# Designing an antibody against an acidic patch on 8-oxo-dGTP diphosphatase

Carboxylates on a protein surface are comfortable in water, and a binder that covers them has to replace the hydrogen bonds they give up. That is the problem at this site on a bacterial 8-oxo-dGTP diphosphatase, where loops rich in aspartate run beside a helix and offer little hydrophobic surface.

The target sequence: MNRVTAATFIIVRPSKEILMQLRDADSKRYQNSWCFPGGTVEPDEDEIKTIIREIKEEYELDMDAEDCKELMIHDLSYGVSAKVFVCTPDADQNPVLHEGADMKWMKLDEIKKLQLGFEQEKIIPKLEEFLRDNH

The starting antibody Fv: VH: EVQLVESGGGLIQPGGSLRLSCAASGFNFDDYGMSWVRQAPGKGLEWVSVIYILGSSYYADSVKGRFTISRDNSKNTLYLQMSSLRAEDTAVYYCARKSRGRLAYWGQGTMVTVSS VL: DIQMTQSPFTLSASVGDRVTITCRASQSIGNFLNWYQQKPGKAPKLLIYAASNLQSGVPSRFSGSESGTDFTLTISSLQPEDFATYYCQQTYSMPRTFGQGTKVEIK

The predicted pose of the binder on its target:
């Protein structure tokens, strides 16, 4: 079943660096893997409001819905579908890590060298196209 | 059609308080941050404040501690609570809808005059 | 705070002239620079965002460019309706500072 039950967010700053999150060793899935984070869509929330809340909770970054663009639906092999958004915070915001073991701003070429959690290598071609088309 | 209508301006004595309102229509108010910008008579534009959709707020140093920006999404209304008003706060106050740091939609403003 | 210094303060030009207004930032701000037009008694109108992008509905005679910390608004052929005051604004950091304004007067 391919109903969307999760939302994933990709934070990109104007330099086209992408904020990656390293998952904790305690994580149920994909421990110690770099990933694009996200969360479960709550019954009374749409996907874009879900990611805005999760971005604030996980990183203390302020986002408006208009700052987030839908990229794709990512279908995982175990039946979860996540809607993926690209979000650009104001230039003067600096993230504060509240979840995961680490965070790092990375260029796309650096990310291509990583083994990602959640089968997220499948997102990279769409993300690359998006970054090329949006200066 | 996006519309922003400010109200609540008027004449007030120094040290007084005043609350401005900005009624919004024609868009999903709770998807956008909102900003206040002011313009003293014969002077340029001065950025005053911004509020994001989850309520985080930021202020110009000249008003910090005296002004409070707030929003009521159920009423599609932006507020500016002004206190400890000074003569230099005399201005037309505009509300504007924020989109990625740009202010594409503005109200027509409401005049605040602070005079003894 | 980032200061935005506009020049000239006042500019007189004829219909059809090419008009150039400059704005200098006190530090690097990337392309986080907007241009606004304001006519007497009216709210400002956004013209240019991200230094060089034309806002929807703005005539193509308006353009923006950047070189380092210098930003330029150009009107390629001045029209009678372009009489106004023009402001730059940086959005790199808070406070989101405006320049002092440039008044364009049509002869």
């Amino acid at each position: 079943m391919n109903r969307v039950t999760a939302a994933t967010f990709i934070i990109v700053r104007p330099s086209k660096e992408i904020l990656m999150q390293l998952r904790d060793a305690d994580s149920k899935r994909y421990q110690n893997s770099w990933c694009f984070p996200g969360g479960t869509v709550e019954p009374d929330e749409d996907e874009i409001k879900t990611i805005i809340r999760e971005i604030k909770e996980e990183y203390e970054l302020d986002m408006d819905a208009e700052d987030c663009k839908e990229l794709m639906i990512h279908d995982l092999s175990y039946g979860v579908s996540a809607k993926v958004f690209v979000c650009t915070p104001d230039a003067d915001q600096n993230p504060v890590l509240h979840e995961g073991a680490d965070m790092k701003w990375m260029k796309l070429d650096e990310i291509k060298k990583l083994q990602l959690g959640f089968e997220q290598e499948k997102i990279i071609p769409k993300l690359e196209e998006f970054l090329r088309d949006n200066h | 059609e996006v519309q922003l209508v400010e109200s609540g301006g008027g004449l007030i004595q120094p040290g007084g308080s005043l609350r401005l309102s900005c009624a919004a229509s024609g868009f999903n108010f709770d998807d956008y941050g909102m900003s206040w910008v002011r313009q003293a008579p014969g002077k340029g534009l001065e950025w005053v404040s911004v509020i994001y959709i989850l309520g985080s707020s930021y202020y110009a140093d000249s008003v910090k501690g005296r002004f409070t920006i707030s929003r009521d999404n159920s009423k599609n209304t932006l507020y500016l609570q002004m206190s400890s008003l000074r003569a230099e706060d005399t201005a037309v106050y505009y509300c504007a809808r924020k989109s990625r740091g740009r202010l594409a939609y503005w109200g027509q403003g409401t005049m605040v005059t602070v005079s003894s | 705070d980032i200061q935005m210094t506009q020049s000239p303060f006042t500019l007189s030009a004829s219909v059809g002239d090419r008009v150039t207004i400059t704005c200098r930032a006190s530090q690097s701000i990337g392309n986080f620079l907007n241009w606004y037009q304001q006519k007497p008694g009216k709210a400002p109108k956004l013209l240019i965002y991200a230094a060089s992008n034309l806002q929807s509905g703005v005539p193509s005679r308006f353009s923006g460019s950047e070189s380092g910390t210098d930003f330029t608004l150009t009107i390629s052929s001045l029209q009678p309706e372009d009489f106004a005051t023009y402001y730059c604004q940086q959005t790199y950091s808070m406070p989101r500072t405006f320049g002092q304004g440039t008044k364009v007067e049509i002869k």

Every structure and every effect on binding described here is computed, not measured. Antibody residues carry H: for the heavy chain or L: for the light chain, and target residues have no prefix. Numbering is sequential along each chain. Each variant is made from the current lead, the best design so far, and compared with it.

1. Here is the prediction for H:Gly33→Ala with H:Arg100→His: binding is sharply down. In the lead, the backbone of H:Gly33 in CDR-H1 hydrogen-bonds to Asp64. H:Arg100 in CDR-H3 rests against Asp67 and bonds to it through its backbone, though it also lies near the like-charged Lys69. Histidine could ease that repulsion, but the variant has no reliable pose, and the two substitutions cannot be judged separately here.

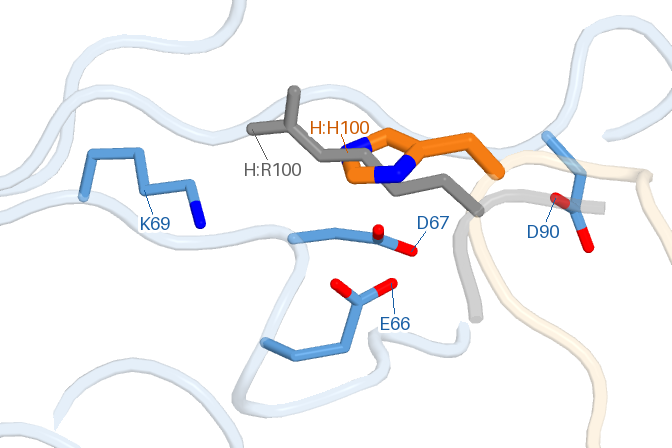
H:Arg100→His, with the old side chain in gray, the new one in orange, and target residues Glu66, Asp67, Lys69 and Asp90 in blue. Dashes in these pictures mark polar contacts in a single prediction; the text counts only contacts that most of the models share.

2. Relative to the current lead, H:Ser56→Asn is predicted to disfavor complex formation. This CDR-H2 serine hydrogen-bonds to both Lys56 and Asp62. Asparagine keeps only the Asp62 bond, and new packing of H:Tyr58 against Asp62 apparently does not compensate. A compact hydroxyl, able to donate and accept, may fit between these opposite charges better than a longer amide.

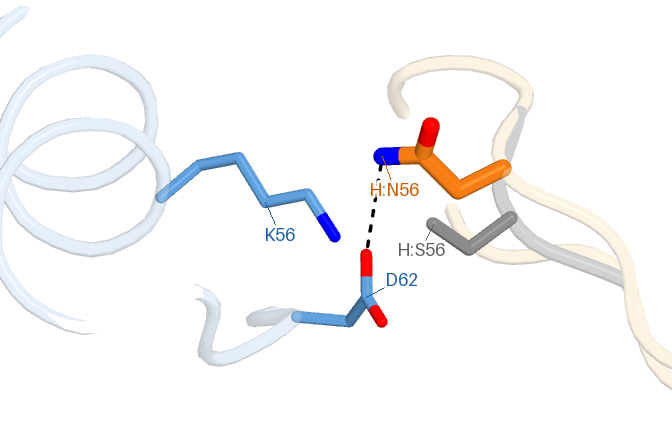
H:Ser56→Asn beside target residues Lys56 and Asp62.

3. H:Tyr52→His is expected to make the antibody a much looser binder. The tyrosine, in CDR-H2, lies against Asp62 and Asp90 and hydrogen-bonds to the latter, spanning two acidic stretches. With histidine, no dependable placement emerges, perhaps because the smaller ring cannot cover that distance.

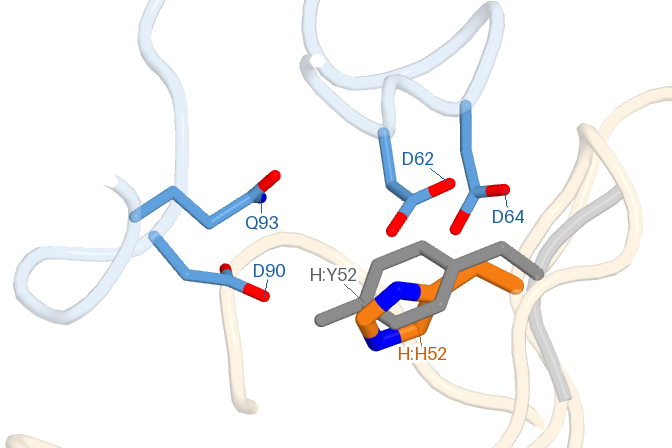
H:Tyr52→His overlaid on the lead's pose, with Asp62, Asp64, Asp90 and Gln93.

4. Pairing H:Tyr58→Asn with L:Met94→His greatly weakens predicted affinity. In the lead, H:Tyr58 in CDR-H2 hydrogen-bonds to Asp62, and the backbone of L:Met94 in CDR-L3 bonds to Asp92. Asparagine may be too short to reach Asp62, but the modelled complex is uncertain and either substitution could be responsible.

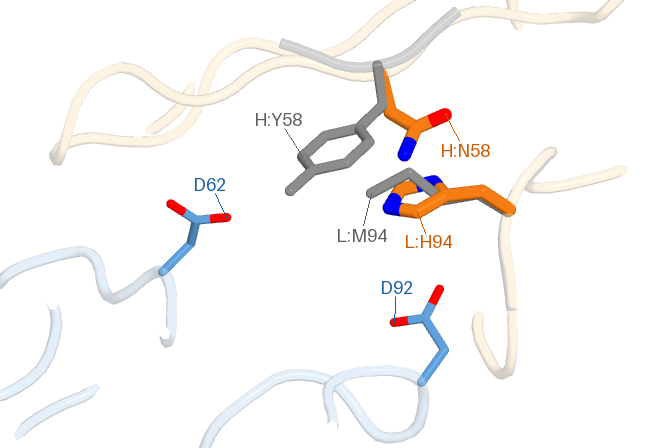
L:Met94→His and H:Tyr58→Asn overlaid on the lead's pose, with Asp62 and Asp92.

5. The call for H:Tyr52→Gln is that computed binding falls steeply. Glutamine can donate a hydrogen bond, as the tyrosine does to Asp90, but it has no ring to lay against Asp62 and Asp90, and the antibody finds no convincing pose. Together with histidine, this suggests that polarity alone cannot replace tyrosine's reach and broad face.

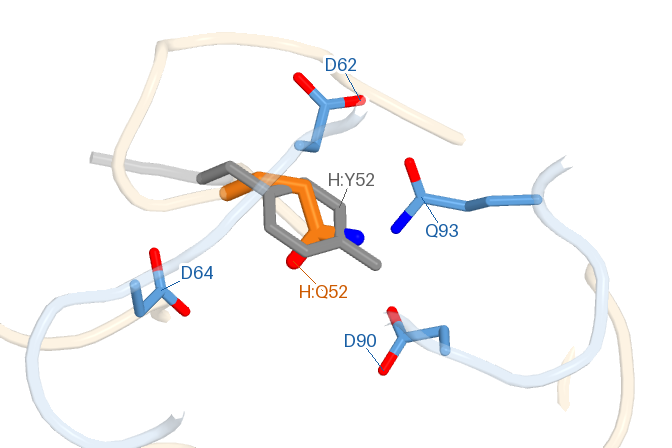
H:Tyr52→Gln overlaid on the lead's pose, among Asp62, Asp64, Asp90 and Gln93.

6. Against the current lead, H:Lys98→Thr with L:Phe32→Leu is predicted to strongly disfavor the complex. H:Lys98 in CDR-H3 forms salt bridges with Asp64 and Asp67, while L:Phe32 in CDR-L1 covers Pro14 and Ala91. Removing a positive charge among aspartates is a plausible cost, though a double substitution with no trustworthy structure cannot establish that.

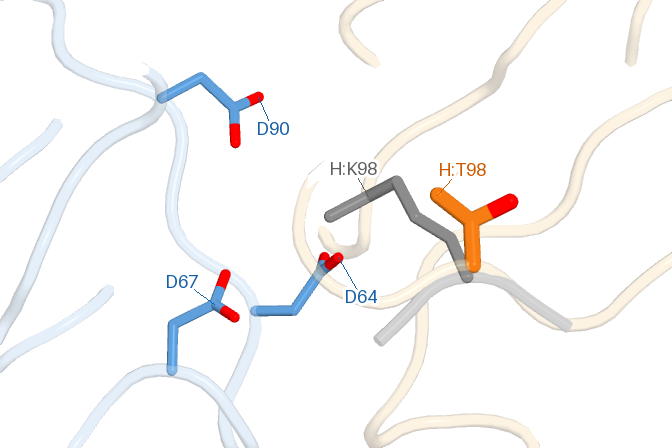
H:Lys98→Thr overlaid on the lead's pose, with Asp64, Asp67 and Asp90.

7. H:Asp30→Glu is expected to make the antibody a tighter binder. This CDR-H1 aspartate only grazes Lys49, and the glutamate has no steady contact, so any benefit looks indirect. H:Tyr32 gains a hydrogen bond to Glu66, H:Ile53 settles against Ala65, and H:Lys98 against Asp90. H:Asp31 loses its salt bridge to Lys49, but H:Arg100 no longer sits close to Lys69. This variant becomes the current lead.

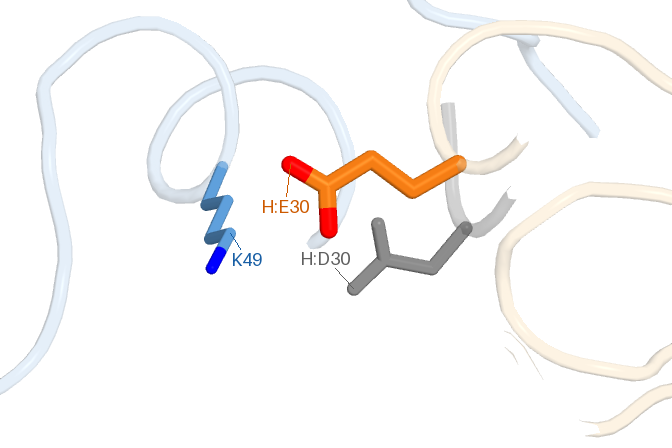
H:Asp30→Glu with target residue Lys49.

8. On its own, H:Gly33→Ala greatly weakens predicted affinity. Glycine brings its backbone within hydrogen-bonding distance of Asp64, whereas the alanine variant cannot be placed with confidence. Even a methyl group may crowd this approach or shift the loop. That could also account for the first variant, leaving the effect of H:His100 unknown.

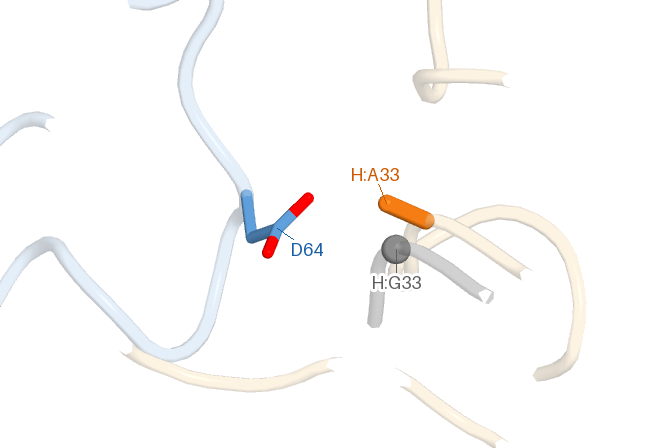
H:Gly33→Ala beside target residue Asp64.

9. Here is the prediction for L:Phe32→Val with L:Arg96→Pro: binding is up. Valine keeps the nonpolar contact with Pro14 and Ala91. Proline, in CDR-L3, gives up the arginine's salt bridges to Asp90 and Asp92 and merely brushes Asp92. The contacts do not explain the gain, and neither substitution can take sole credit. Both join H:Glu30 in the current lead.

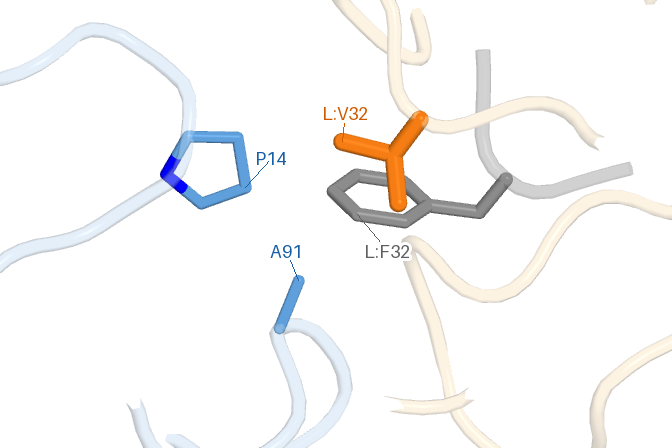
L:Phe32→Val beside target residues Pro14 and Ala91.

10. Relative to the current lead, H:Ile53→Leu with H:Lys98→Arg is computed to strongly disfavor complex formation. H:Ile53 in CDR-H2 touches Asp64 and Ala65 and makes a backbone hydrogen bond to Asp64, while H:Lys98 now bridges Asp64 and Asp90. Both substitutions preserve chemical character, yet no reliable pose results, which hints that shape matters around Asp64.

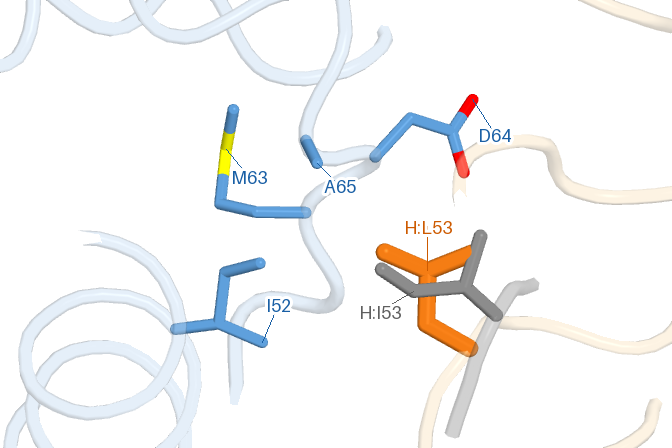
H:Ile53→Leu among target residues Ile52, Met63, Asp64 and Ala65.

11. H:Ser56→Tyr with H:Lys98→Trp is expected to give a far looser binder. Large aromatics replace both the serine that links Lys56 to Asp62 and the lysine that links Asp64 to Asp90. Crowding and lost charge are reasonable suspects, but the structure is too uncertain to show either.

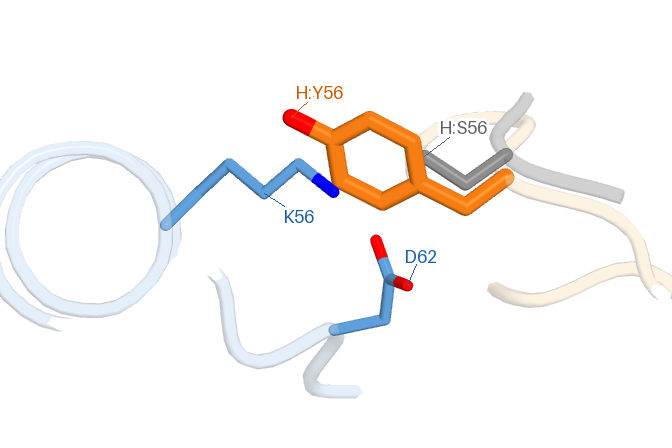
H:Ser56→Tyr overlaid on the lead's pose, with Lys56 and Asp62.

12. L:Asn31→Tyr weakens predicted affinity. The asparagine sits at the rim in CDR-L1, in glancing contact with Pro14. Aromatic rings often stack well on proline, but this tyrosine makes no lasting contact with the target. So small a change in contacts leaves the loss unexplained.

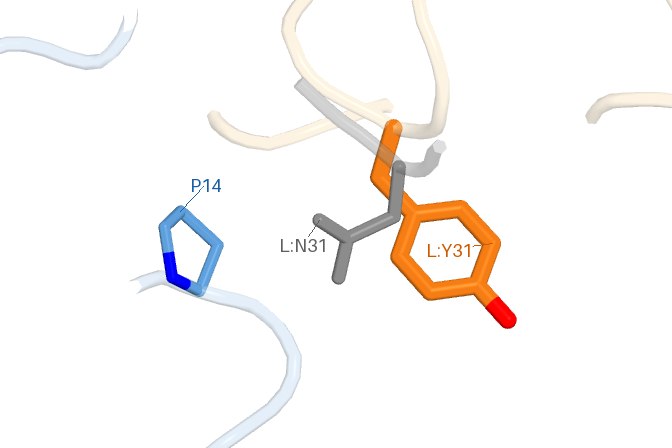
L:Asn31→Tyr with target residue Pro14.

13. The call for H:Tyr32→Glu with H:Leu54→Tyr is that modelled binding drops sharply. H:Tyr32 in CDR-H1 lies against Glu66 and hydrogen-bonds to it, and H:Leu54 in CDR-H2 meets Ile52 on the helix. Glutamate may repel Glu66, and tyrosine may be too bulky beside Ile52. Without a credible pose or separate variants, both explanations stay open.

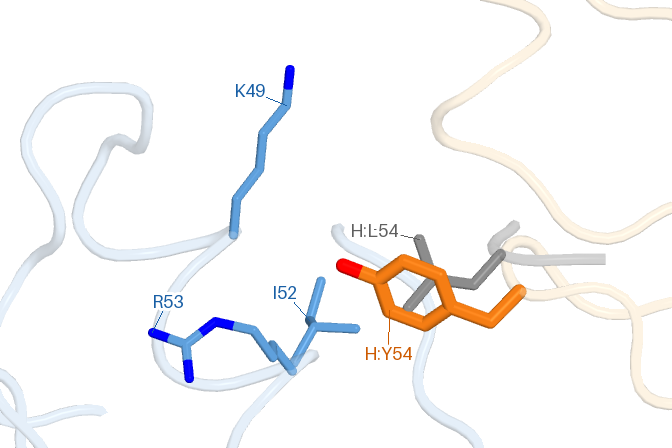
H:Leu54→Tyr with target residues Lys49, Ile52 and Arg53.

14. Compared with the current lead, H:Lys98→Thr alone is predicted to strongly disfavor the complex. Threonine is short and neutral, so it cannot replace the salt bridges to Asp64 and Asp90, and no well-defined complex emerges. The loss in variant 6 therefore need not have involved L:Leu32.

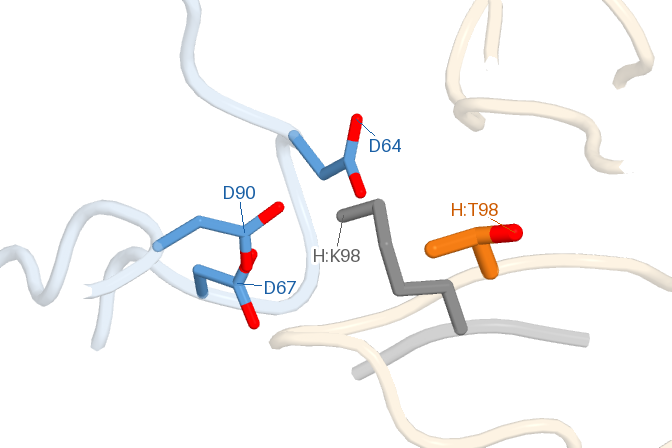
H:Lys98→Thr among target residues Asp64, Asp67 and Asp90.

15. H:Lys98→Arg alone is expected to make the antibody a much looser binder. Arginine keeps the positive charge, yet it too lacks a dependable pose. Given the threonine result, the space between Asp64 and Asp90 seems to call for lysine's compact ammonium group, which a broad, flat guanidinium imitates poorly.

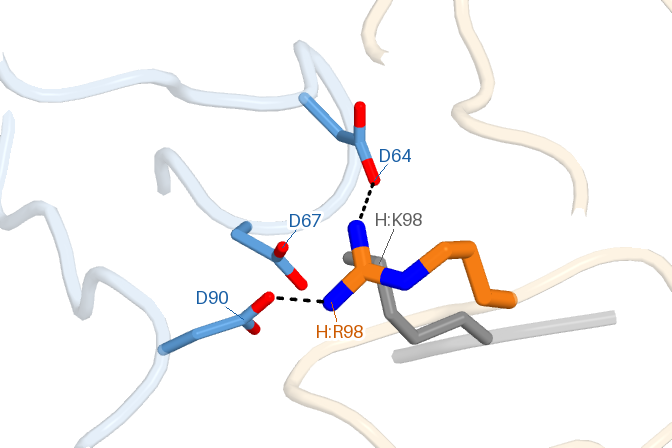
H:Lys98→Arg among target residues Asp64, Asp67 and Asp90.

16. Combining H:Tyr52→Ala with L:Tyr49→Leu greatly weakens predicted affinity. The antibody docks differently, with H:Ala52 against Glu66 instead of the tyrosine's partners, Asp62 and Asp90. The framework residue L:Tyr49 only skims His135, and leucine holds no steady contact. The earlier substitutions of H:Tyr52 make its loss the likelier cause, though it is not isolated here.

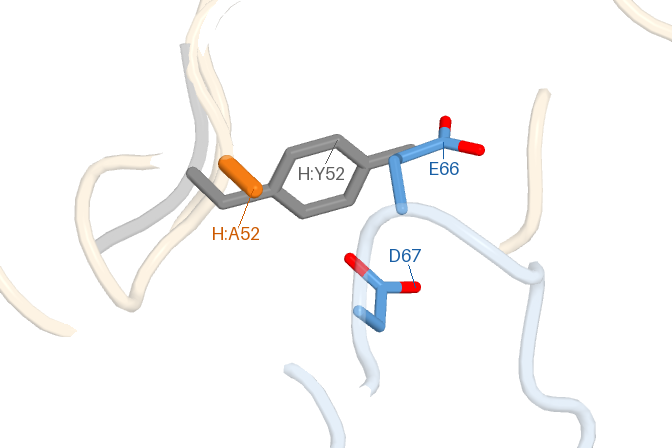
H:Tyr52→Ala with Glu66 and Asp67, the lead overlaid on the variant's pose.

17. Here is the prediction for H:Ser56→Ala: binding is far down. Without the hydroxyl, the hydrogen bonds to Lys56 and Asp62 fade to faint contact. Elsewhere, H:Tyr32 loses its bond to Glu66, H:Arg100 loses its backbone bond to Asp67, and H:Ser99 switches from Asp67 to Glu66. A new backbone bond between L:Tyr92 and Asp92 apparently cannot offset this. Asparagine, which keeps one of serine's partners, costs less, suggesting that both bonds matter.

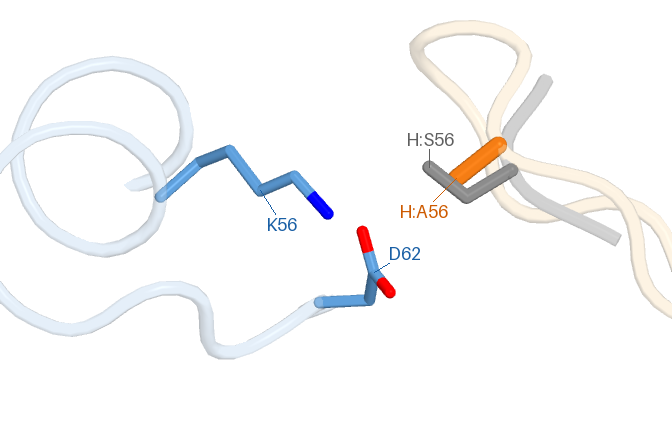
H:Ser56→Ala beside target residues Lys56 and Asp62.

The best design overall is variant 9, carrying H:Asp30→Glu, L:Phe32→Val and L:Arg96→Pro. It is predicted to bind far better than the starting antibody, although confidence in its modelled interface is only moderate.

Its sequence: VH: EVQLVESGGGLIQPGGSLRLSCAASGFNFEDYGMSWVRQAPGKGLEWVSVIYILGSSYYADSVKGRFTISRDNSKNTLYLQMSSLRAEDTAVYYCARKSRGRLAYWGQGTMVTVSS VL: DIQMTQSPFTLSASVGDRVTITCRASQSIGNVLNWYQQKPGKAPKLLIYAASNLQSGVPSRFSGSESGTDFTLTISSLQPEDFATYYCQQTYSMPPTFGQGTKVEIK

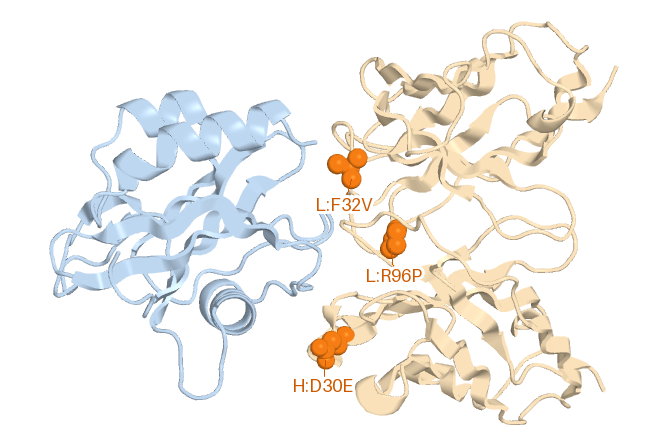
The final complex, with the target in pale blue, the antibody in pale orange, and side chains that differ from the start as orange spheres.

For this target, the predictions favor closely fitted polar partners for the carboxylates, supplied mostly by the heavy chain. The clearest preferences are H:Lys98 between Asp64 and Asp90, the ring and hydroxyl of H:Tyr52 across Asp62 and Asp90, the small hydroxyl of H:Ser56 between Lys56 and Asp62, and H:Gly33 with its backbone against Asp64. In the model, H:Tyr32, H:Tyr58 and several backbone groups add hydrogen bonds, while H:Ile53, H:Leu54 and L:Val32 provide nonpolar packing, though no variant isolates these contributions.

The predictions argue against adding a side chain at H:Gly33, shortening H:Tyr52, removing the hydroxyl of H:Ser56 or replacing H:Lys98, even with arginine. They do not reward every salt bridge, since both improved variants lose at least one. They favor keeping the heavy-chain core intact and adjusting the positions around it.